# Designing an antibody against a MoaD/ThiS family protein

Target, a MoaD/ThiS family protein from Anaerolinea thermolimosa: MRNWDEARSLTGLSCLITMVSIMEINLYATLRSLVGQKKLELAWQPDLTLRGLLTRLTESYPSLQGKILDGDGSIVSHVRVFVNGRDAVFLPEGLDAQIAPGDKIDIFPPIGGGE

Starting Fv, with heavy (HC) and light (LC) chains each numbered sequentially: VH: QVQLVQSGAEVKKPGSSVKVSCKASGGSSDYLGISWVRQAPGQGLEWMGWIIISLGIINYAQKFQGRVIITADESSNTAYMELNSLKSEDTAVYYCAKQLDPDDDDDDFSWYVVLLIWGQGTMVTVSS VL: DIVLTQTPLSLPVSLGDQASISCRSSQSLLLSDGTNSLHWYLQKPGQSPKLLIYKASSRASGVPDRFSGSGSGTDFTLKISRVEAEDLGVYFCSQVSGDYVFTFGAGTKLELK

All structures and binding outcomes here are computed rather than measured.

## HC Q99V

Problem: What follows from replacing glutamine with valine at the base of CDR-H3?

Solution: Predicted binding is reduced. HC Q99 has no persistent contact with the target, yet the variant cannot be placed reliably. The contacts do not explain this, though glutamine may support the loop's shape.

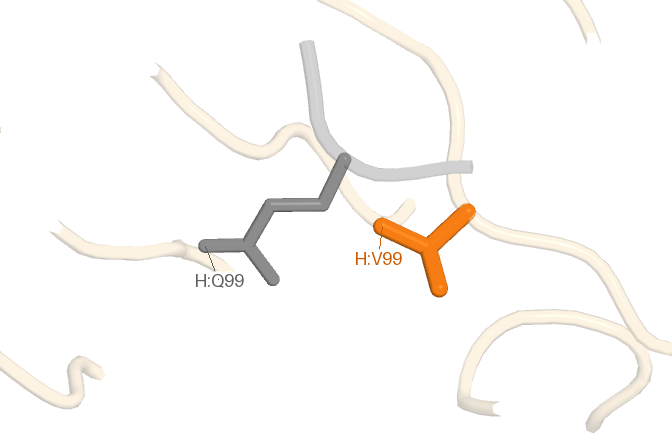
HC Q99V, with the old side chain gray and the new one orange; target residues, blue in close-ups, are too distant to appear. These views use one predicted model apiece and draw its polar contacts as dashes; a bond that most other predictions lack is treated as absent in the text.

## LC Y100K

Problem: How does lysine compare with tyrosine in CDR-L3?

Solution: The change is predicted to impair binding. LC Y100 lies against target R80, F108 and I111 and hydrogen-bonds to the backbone of target P109. Lysine gives up the ring and would bring positive charge near an arginine, which may be why no dependable binding arrangement emerges.

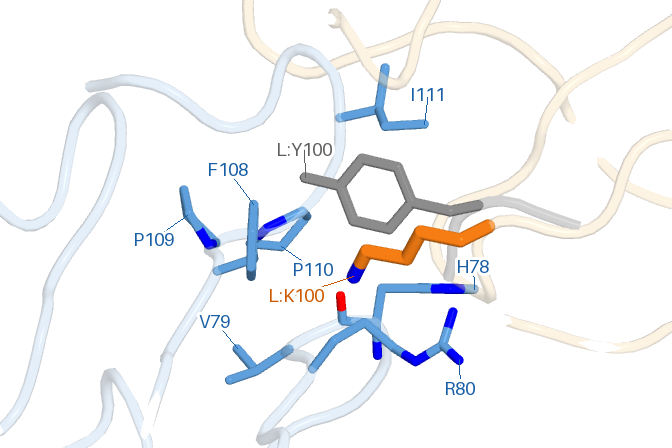
LC Y100K laid onto the incumbent's pose, near target R80, F108, P109 and I111.

## HC N59K/HC F109A/LC S32Q

Problem: What is the joint effect of these changes in CDR-H2, CDR-H3 and CDR-L1?

Solution: The combination is computed to be unfavorable. In the incumbent, HC N59 hydrogen-bonds to target R80, HC F109 rests on target Y28 and F108, and LC S32 hydrogen-bonds to the target G112 backbone. The variant's placement is uncertain. Charge repulsion and lost aromatic packing are plausible causes, but neither is isolated.

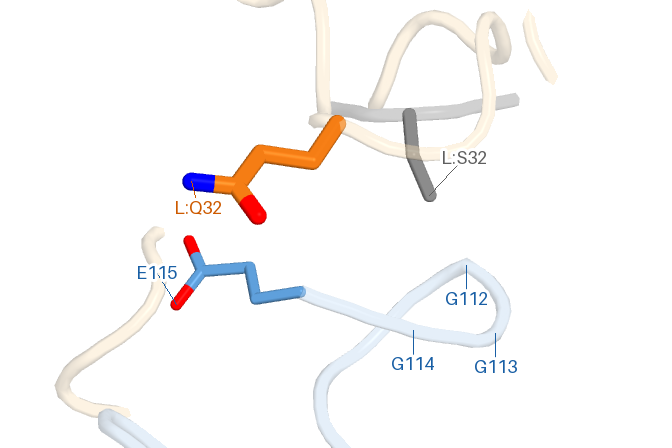
LC S32Q beside target G112, G113, G114 and E115.

## LC Y100P

Problem: What does proline do at this CDR-L3 position?

Solution: Predicted binding is reduced, and the modelled complex is unreliable. Proline can reproduce neither tyrosine's broad contact with target R80, F108 and I111 nor its hydroxyl group, and it restricts the backbone. Since both lysine and proline fare worse, losing tyrosine is the likely common cause.

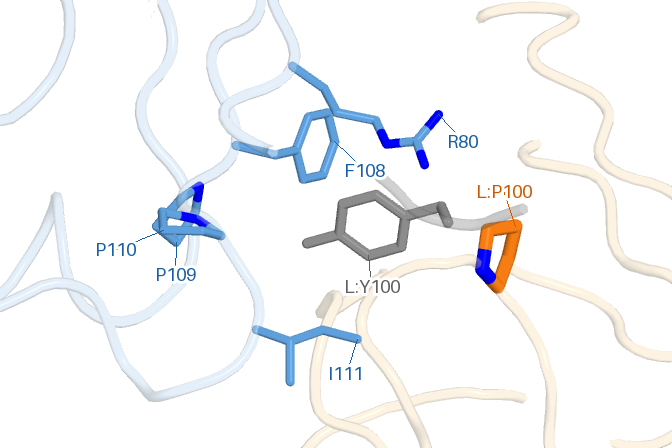
LC Y100P with target R80, F108, P109, P110 and I111.

## HC G56L

Problem: What happens when a CDR-H2 glycine becomes leucine?

Solution: Predicted binding is improved, and this variant becomes the incumbent. Both residues merely graze target G85. The new contacts lie elsewhere: HC D108 forms a salt bridge with target R32, HC F109 meets target A29, and LC D99 meets target H78. The benefit therefore seems indirect, perhaps arising from a shift in how the loops sit.

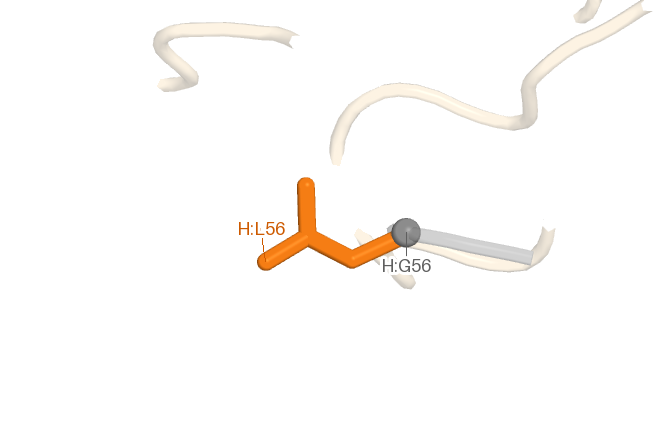
HC G56L, with no target residue near enough to draw.

## HC L56N/HC D108Y/HC F109V

Problem: How does the incumbent respond to one change in CDR-H2 and two in CDR-H3?

Solution: Predicted binding is greatly reduced. HC 56 still only brushes target G85. HC Y108 lies against target A29 and R32 but cannot keep aspartate's salt bridge, while the smaller HC V109 loses the contact with target A29 and just reaches target T30. Elsewhere, HC Y31 gains target Y28 and LC L31 loses target G112. The CDR-H3 losses are plausible causes, though their shares are unknown.

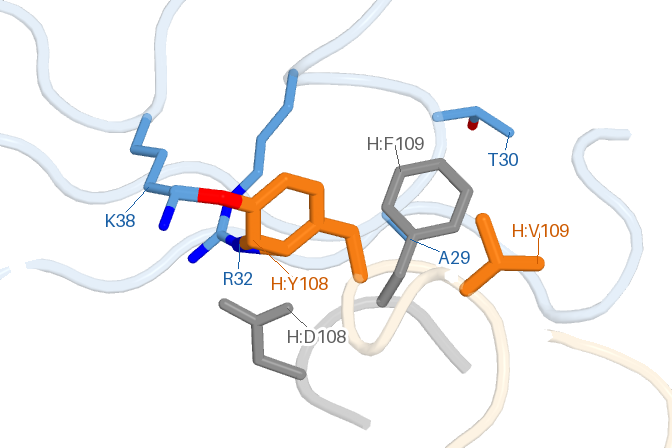
HC D108Y/HC F109V near target A29, T30, R32 and K38, with the incumbent laid onto the new pose.

## HC L56M

Problem: How does methionine compare with leucine in CDR-H2?

Solution: It is computed to be strongly unfavorable. Methionine adds a glancing contact with target K104 to the one with G85, and LC D99 loses its contact with target H78. These small differences do not account for so large an effect.

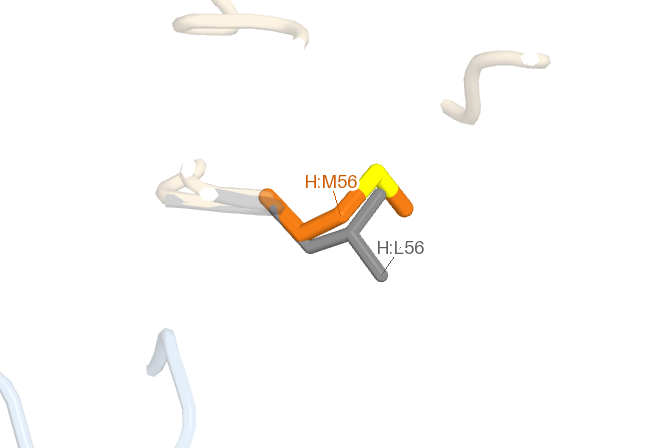
HC L56M, with no target residue within drawing range.

## LC G98M

Problem: What comes of giving this CDR-L3 glycine a methionine side chain?

Solution: The change is predicted to improve binding and is carried forward. The backbone hydrogen bond with target I111 survives, and methionine now packs against target H78. A flexible, nonpolar side chain apparently adds contact without disturbing the backbone pairing.

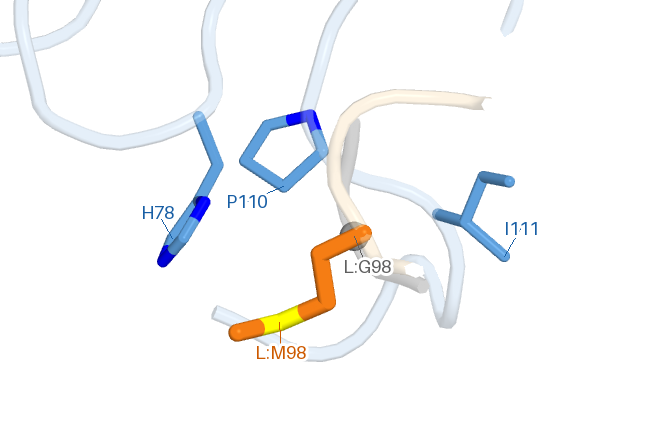
LC G98M with target H78, P110 and I111.

## LC S32Y

Problem: What is the effect of exchanging serine for tyrosine in CDR-L1?

Solution: Predicted binding is improved, so tyrosine joins the incumbent. Serine's hydrogen bond to the target G112 backbone gives way to packing along target G113, G114 and E115. Glycines leave the backbone of this C-terminal tail exposed, which probably suits a flat ring.

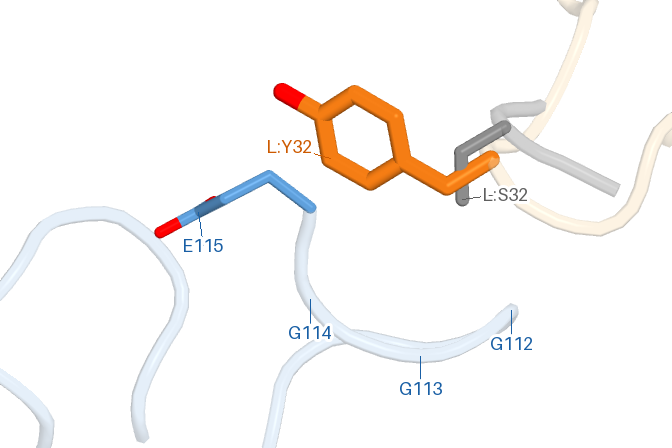
LC S32Y beside target G112 through E115.

## HC L56N

Problem: What does asparagine do at this CDR-H2 position when introduced alone?

Solution: Predicted binding is essentially unchanged, and the incumbent keeps leucine. Asparagine skims target N84, G85 and R86, where leucine skims only G85. Hydrophobicity thus seems unnecessary here. The result also suggests that the CDR-H3 changes drove the loss in HC L56N/HC D108Y/HC F109V, although the background now differs.

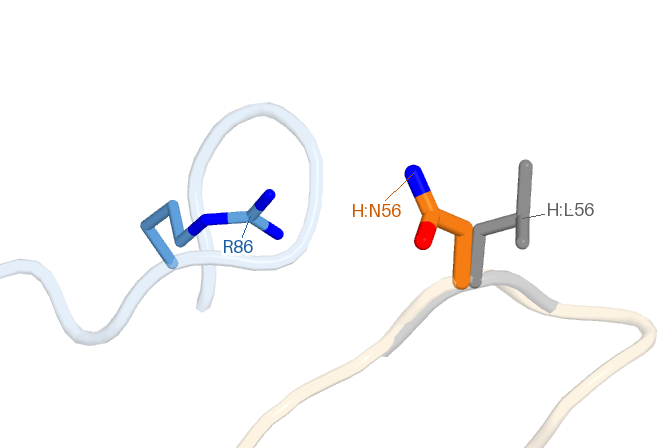
HC L56N near target R86.

## HC L56N/HC I57V/LC V101Y

Problem: How does that asparagine fare alongside a neighboring valine and a CDR-L3 tyrosine?

Solution: The combination is computed to be favorable, and all three changes are carried forward. HC N56 stays marginal to target G85. The shorter HC V57 keeps target F82 and D106 but no longer reaches target F108. LC V101 has no lasting target contact, whereas tyrosine both packs against and hydrogen-bonds to target R80. That new contact is an appealing explanation, but its contribution is not separated from the others.

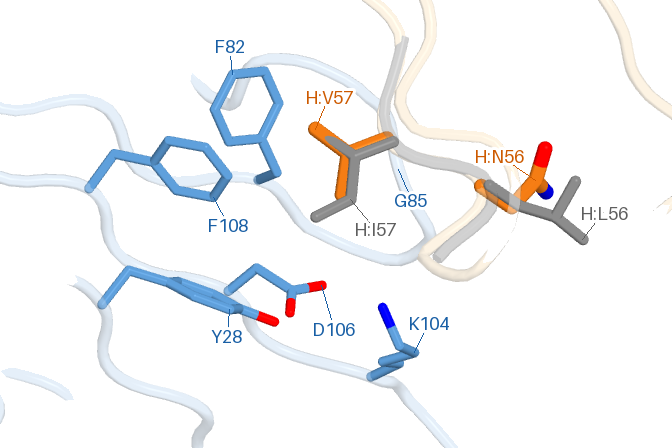
HC I57V/HC L56N with target Y28, F82, G85, K104, D106 and F108.

## HC N59Y/LC Y32Q/LC Y100A

Problem: What results from adding a tyrosine to CDR-H2 while replacing those in CDR-L1 and at LC 100?

Solution: These changes are predicted to impair binding severely, and no trustworthy complex emerges. They replace HC N59, which hydrogen-bonds to target R80; LC Y32, which covers the target's tail and by now hydrogen-bonds to E115; and LC Y100, which spans target R80, F108, P109 and I111. Earlier variants make LC Y100A a suspect, but all three could contribute.

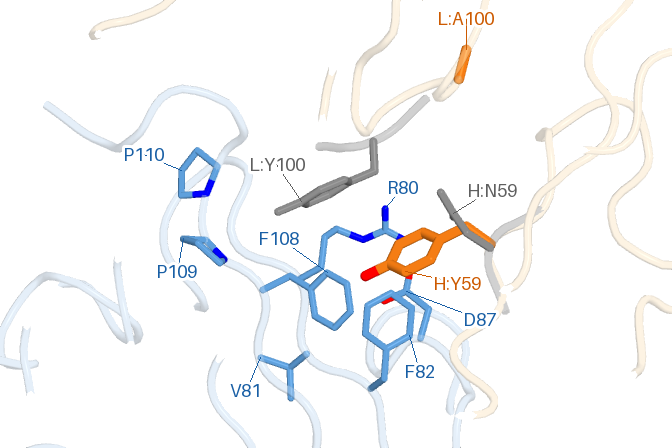
LC Y100A/HC N59Y laid onto the incumbent's pose, near target R80, F82, F108 and P109.

## HC I52F/HC N56I/LC D33T

Problem: What do two changes in CDR-H2 and one in CDR-L1 do together?

Solution: Predicted binding is sharply reduced, leaving the antibody's position in doubt. In the incumbent, HC I52 contacts target F108, HC N56 grazes target G85, and LC D33 lies against target G112 with a hydrogen bond between their backbones. Phenylalanine might crowd the interface, and the two β-branched residues might reshape their loops. This variant cannot distinguish those possibilities.

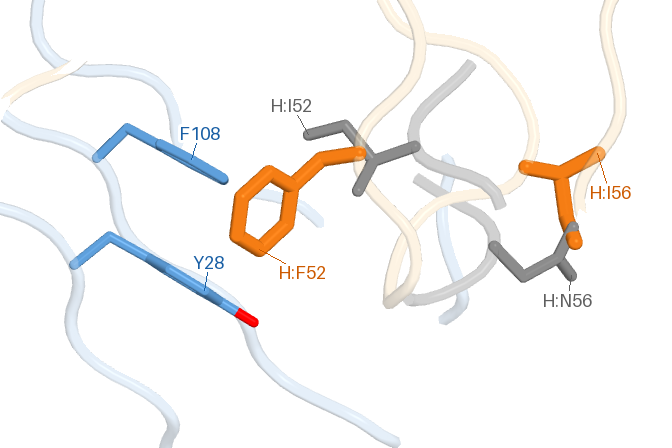
HC I52F/HC N56I with target Y28 and F108.

## LC M98W

Problem: How does tryptophan compare with methionine in CDR-L3?

Solution: It is computed to be highly unfavorable. Tryptophan retains the contact with target H78 and the backbone bond to target I111, and even adds target P110. However, HC Q65 loses target F90, LC Y32 loses target G113, and LC D33 loses its backbone bond to target G112. The bulky, rigid ring probably gains local contact by displacing other parts of the interface.

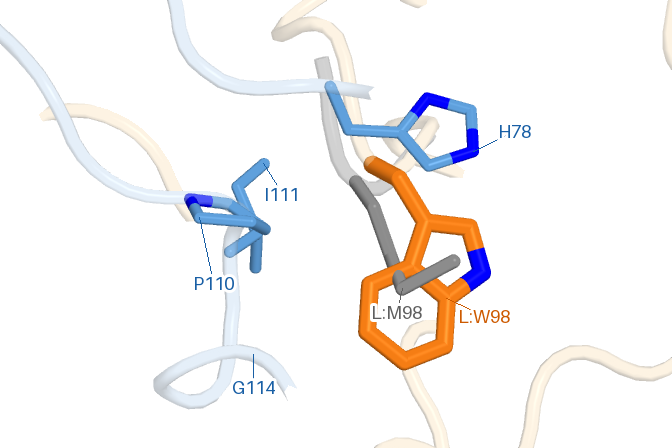
LC M98W with target H78, P110, I111 and G114.

## LC Y100Q

Problem: What happens with glutamine in place of this CDR-L3 tyrosine?

Solution: Predicted binding is greatly reduced, with no well-defined binding mode. Glutamine could in principle hydrogen-bond to the target P109 backbone, but it lacks a ring to spread across target R80, F108, P109 and I111. Together with the lysine, proline and alanine variants, this suggests that tyrosine's size and shape matter.

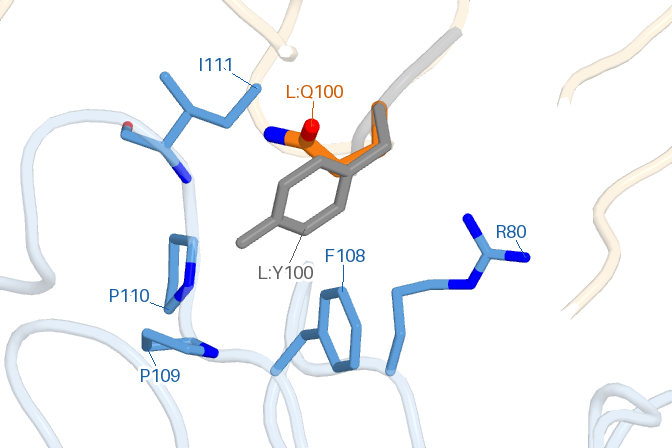
LC Y100Q laid onto the incumbent's pose, near target R80, F108, P109 and I111.

## HC D108Q/HC F109Y/HC Y112M

Problem: What is the combined effect of these three CDR-H3 changes?

Solution: They are predicted to impair binding. The incumbent has salt bridges from HC D108 to target R32 and K38, packing of HC F109 on target Y28 and F108, and a faint contact between HC Y112 and target I111. None of the replacements holds a consistent target contact, and LC Y101 also stops packing against target R80. Losing the negative charge may matter, but it is not tested alone.

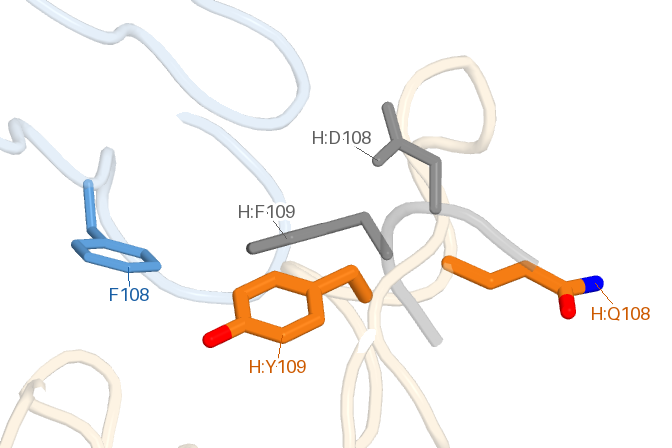
HC F109Y/HC D108Q near target F108, with the incumbent laid onto the new pose.

## LC Y101F

Problem: What does removing this CDR-L3 tyrosine's hydroxyl do?

Solution: Predicted binding is about unchanged, and the incumbent retains tyrosine. Phenylalanine loses the hydrogen bond to target R80 but still packs against it. Whatever this position contributes probably comes from the ring, a natural partner for arginine.

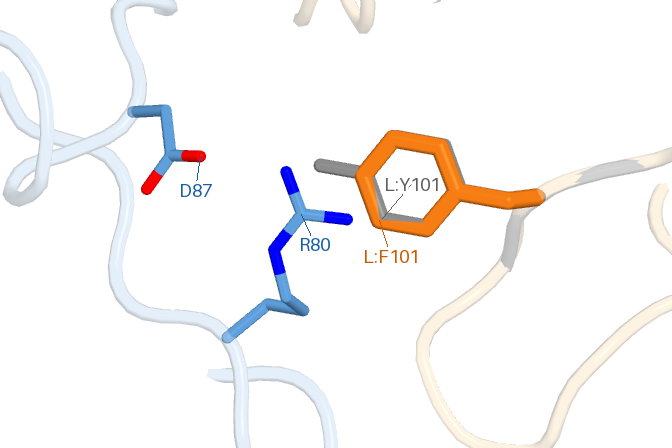
LC Y101F with target R80 and D87.

## The resulting design

The best design carries HC G56N/HC I57V/LC S32Y/LC G98M/LC V101Y. Its predicted binding is greatly improved over the start, and its interface is modelled with confidence.

Final sequence: VH: QVQLVQSGAEVKKPGSSVKVSCKASGGSSDYLGISWVRQAPGQGLEWMGWIIISLNVINYAQKFQGRVIITADESSNTAYMELNSLKSEDTAVYYCAKQLDPDDDDDDFSWYVVLLIWGQGTMVTVSS VL: DIVLTQTPLSLPVSLGDQASISCRSSQSLLLYDGTNSLHWYLQKPGQSPKLLIYKASSRASGVPDRFSGSGSGTDFTLKISRVEAEDLGVYFCSQVSMDYYFTFGAGTKLELK

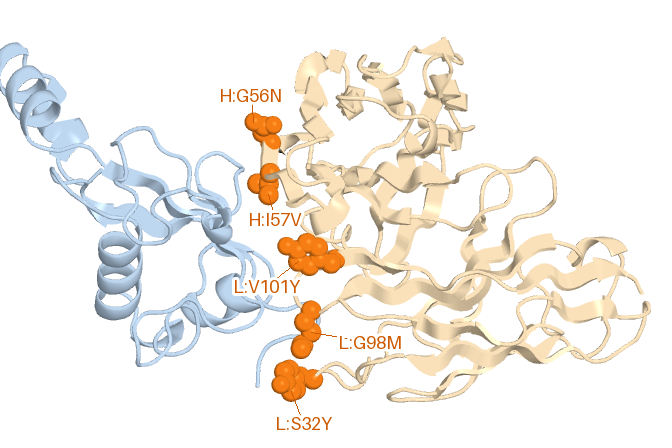
The final complex, with the target pale blue, the binder pale orange and side chains that differ from the start as orange spheres.

## What this target wants from a binder

The predictions favor an interface centered on target R80, F108 and the P109–E115 tail. The clearest preference is for tyrosine at LC 100, since every variant replacing it loses predicted binding. Beside it, tyrosine or phenylalanine at LC 101 suits target R80. Methionine at LC 98 reaches target H78 while keeping the backbone bond to target I111, and tyrosine at LC 32 covers the glycine-rich tail.

On the heavy chain, the models favor keeping acidic D108 opposite target R32 and K38, F109 against target Y28 and F108, and N59 bonded to target R80. Aliphatic residues at HC 52, 55 and 57 cover the target's strands. Support for these choices comes only from combined changes or modelled contacts.

The predictions argue against tryptophan at LC 98, methionine at HC 56 (where leucine and asparagine are comparable) and valine at HC 99. The last two show that even residues with little or no target contact can shift predicted binding.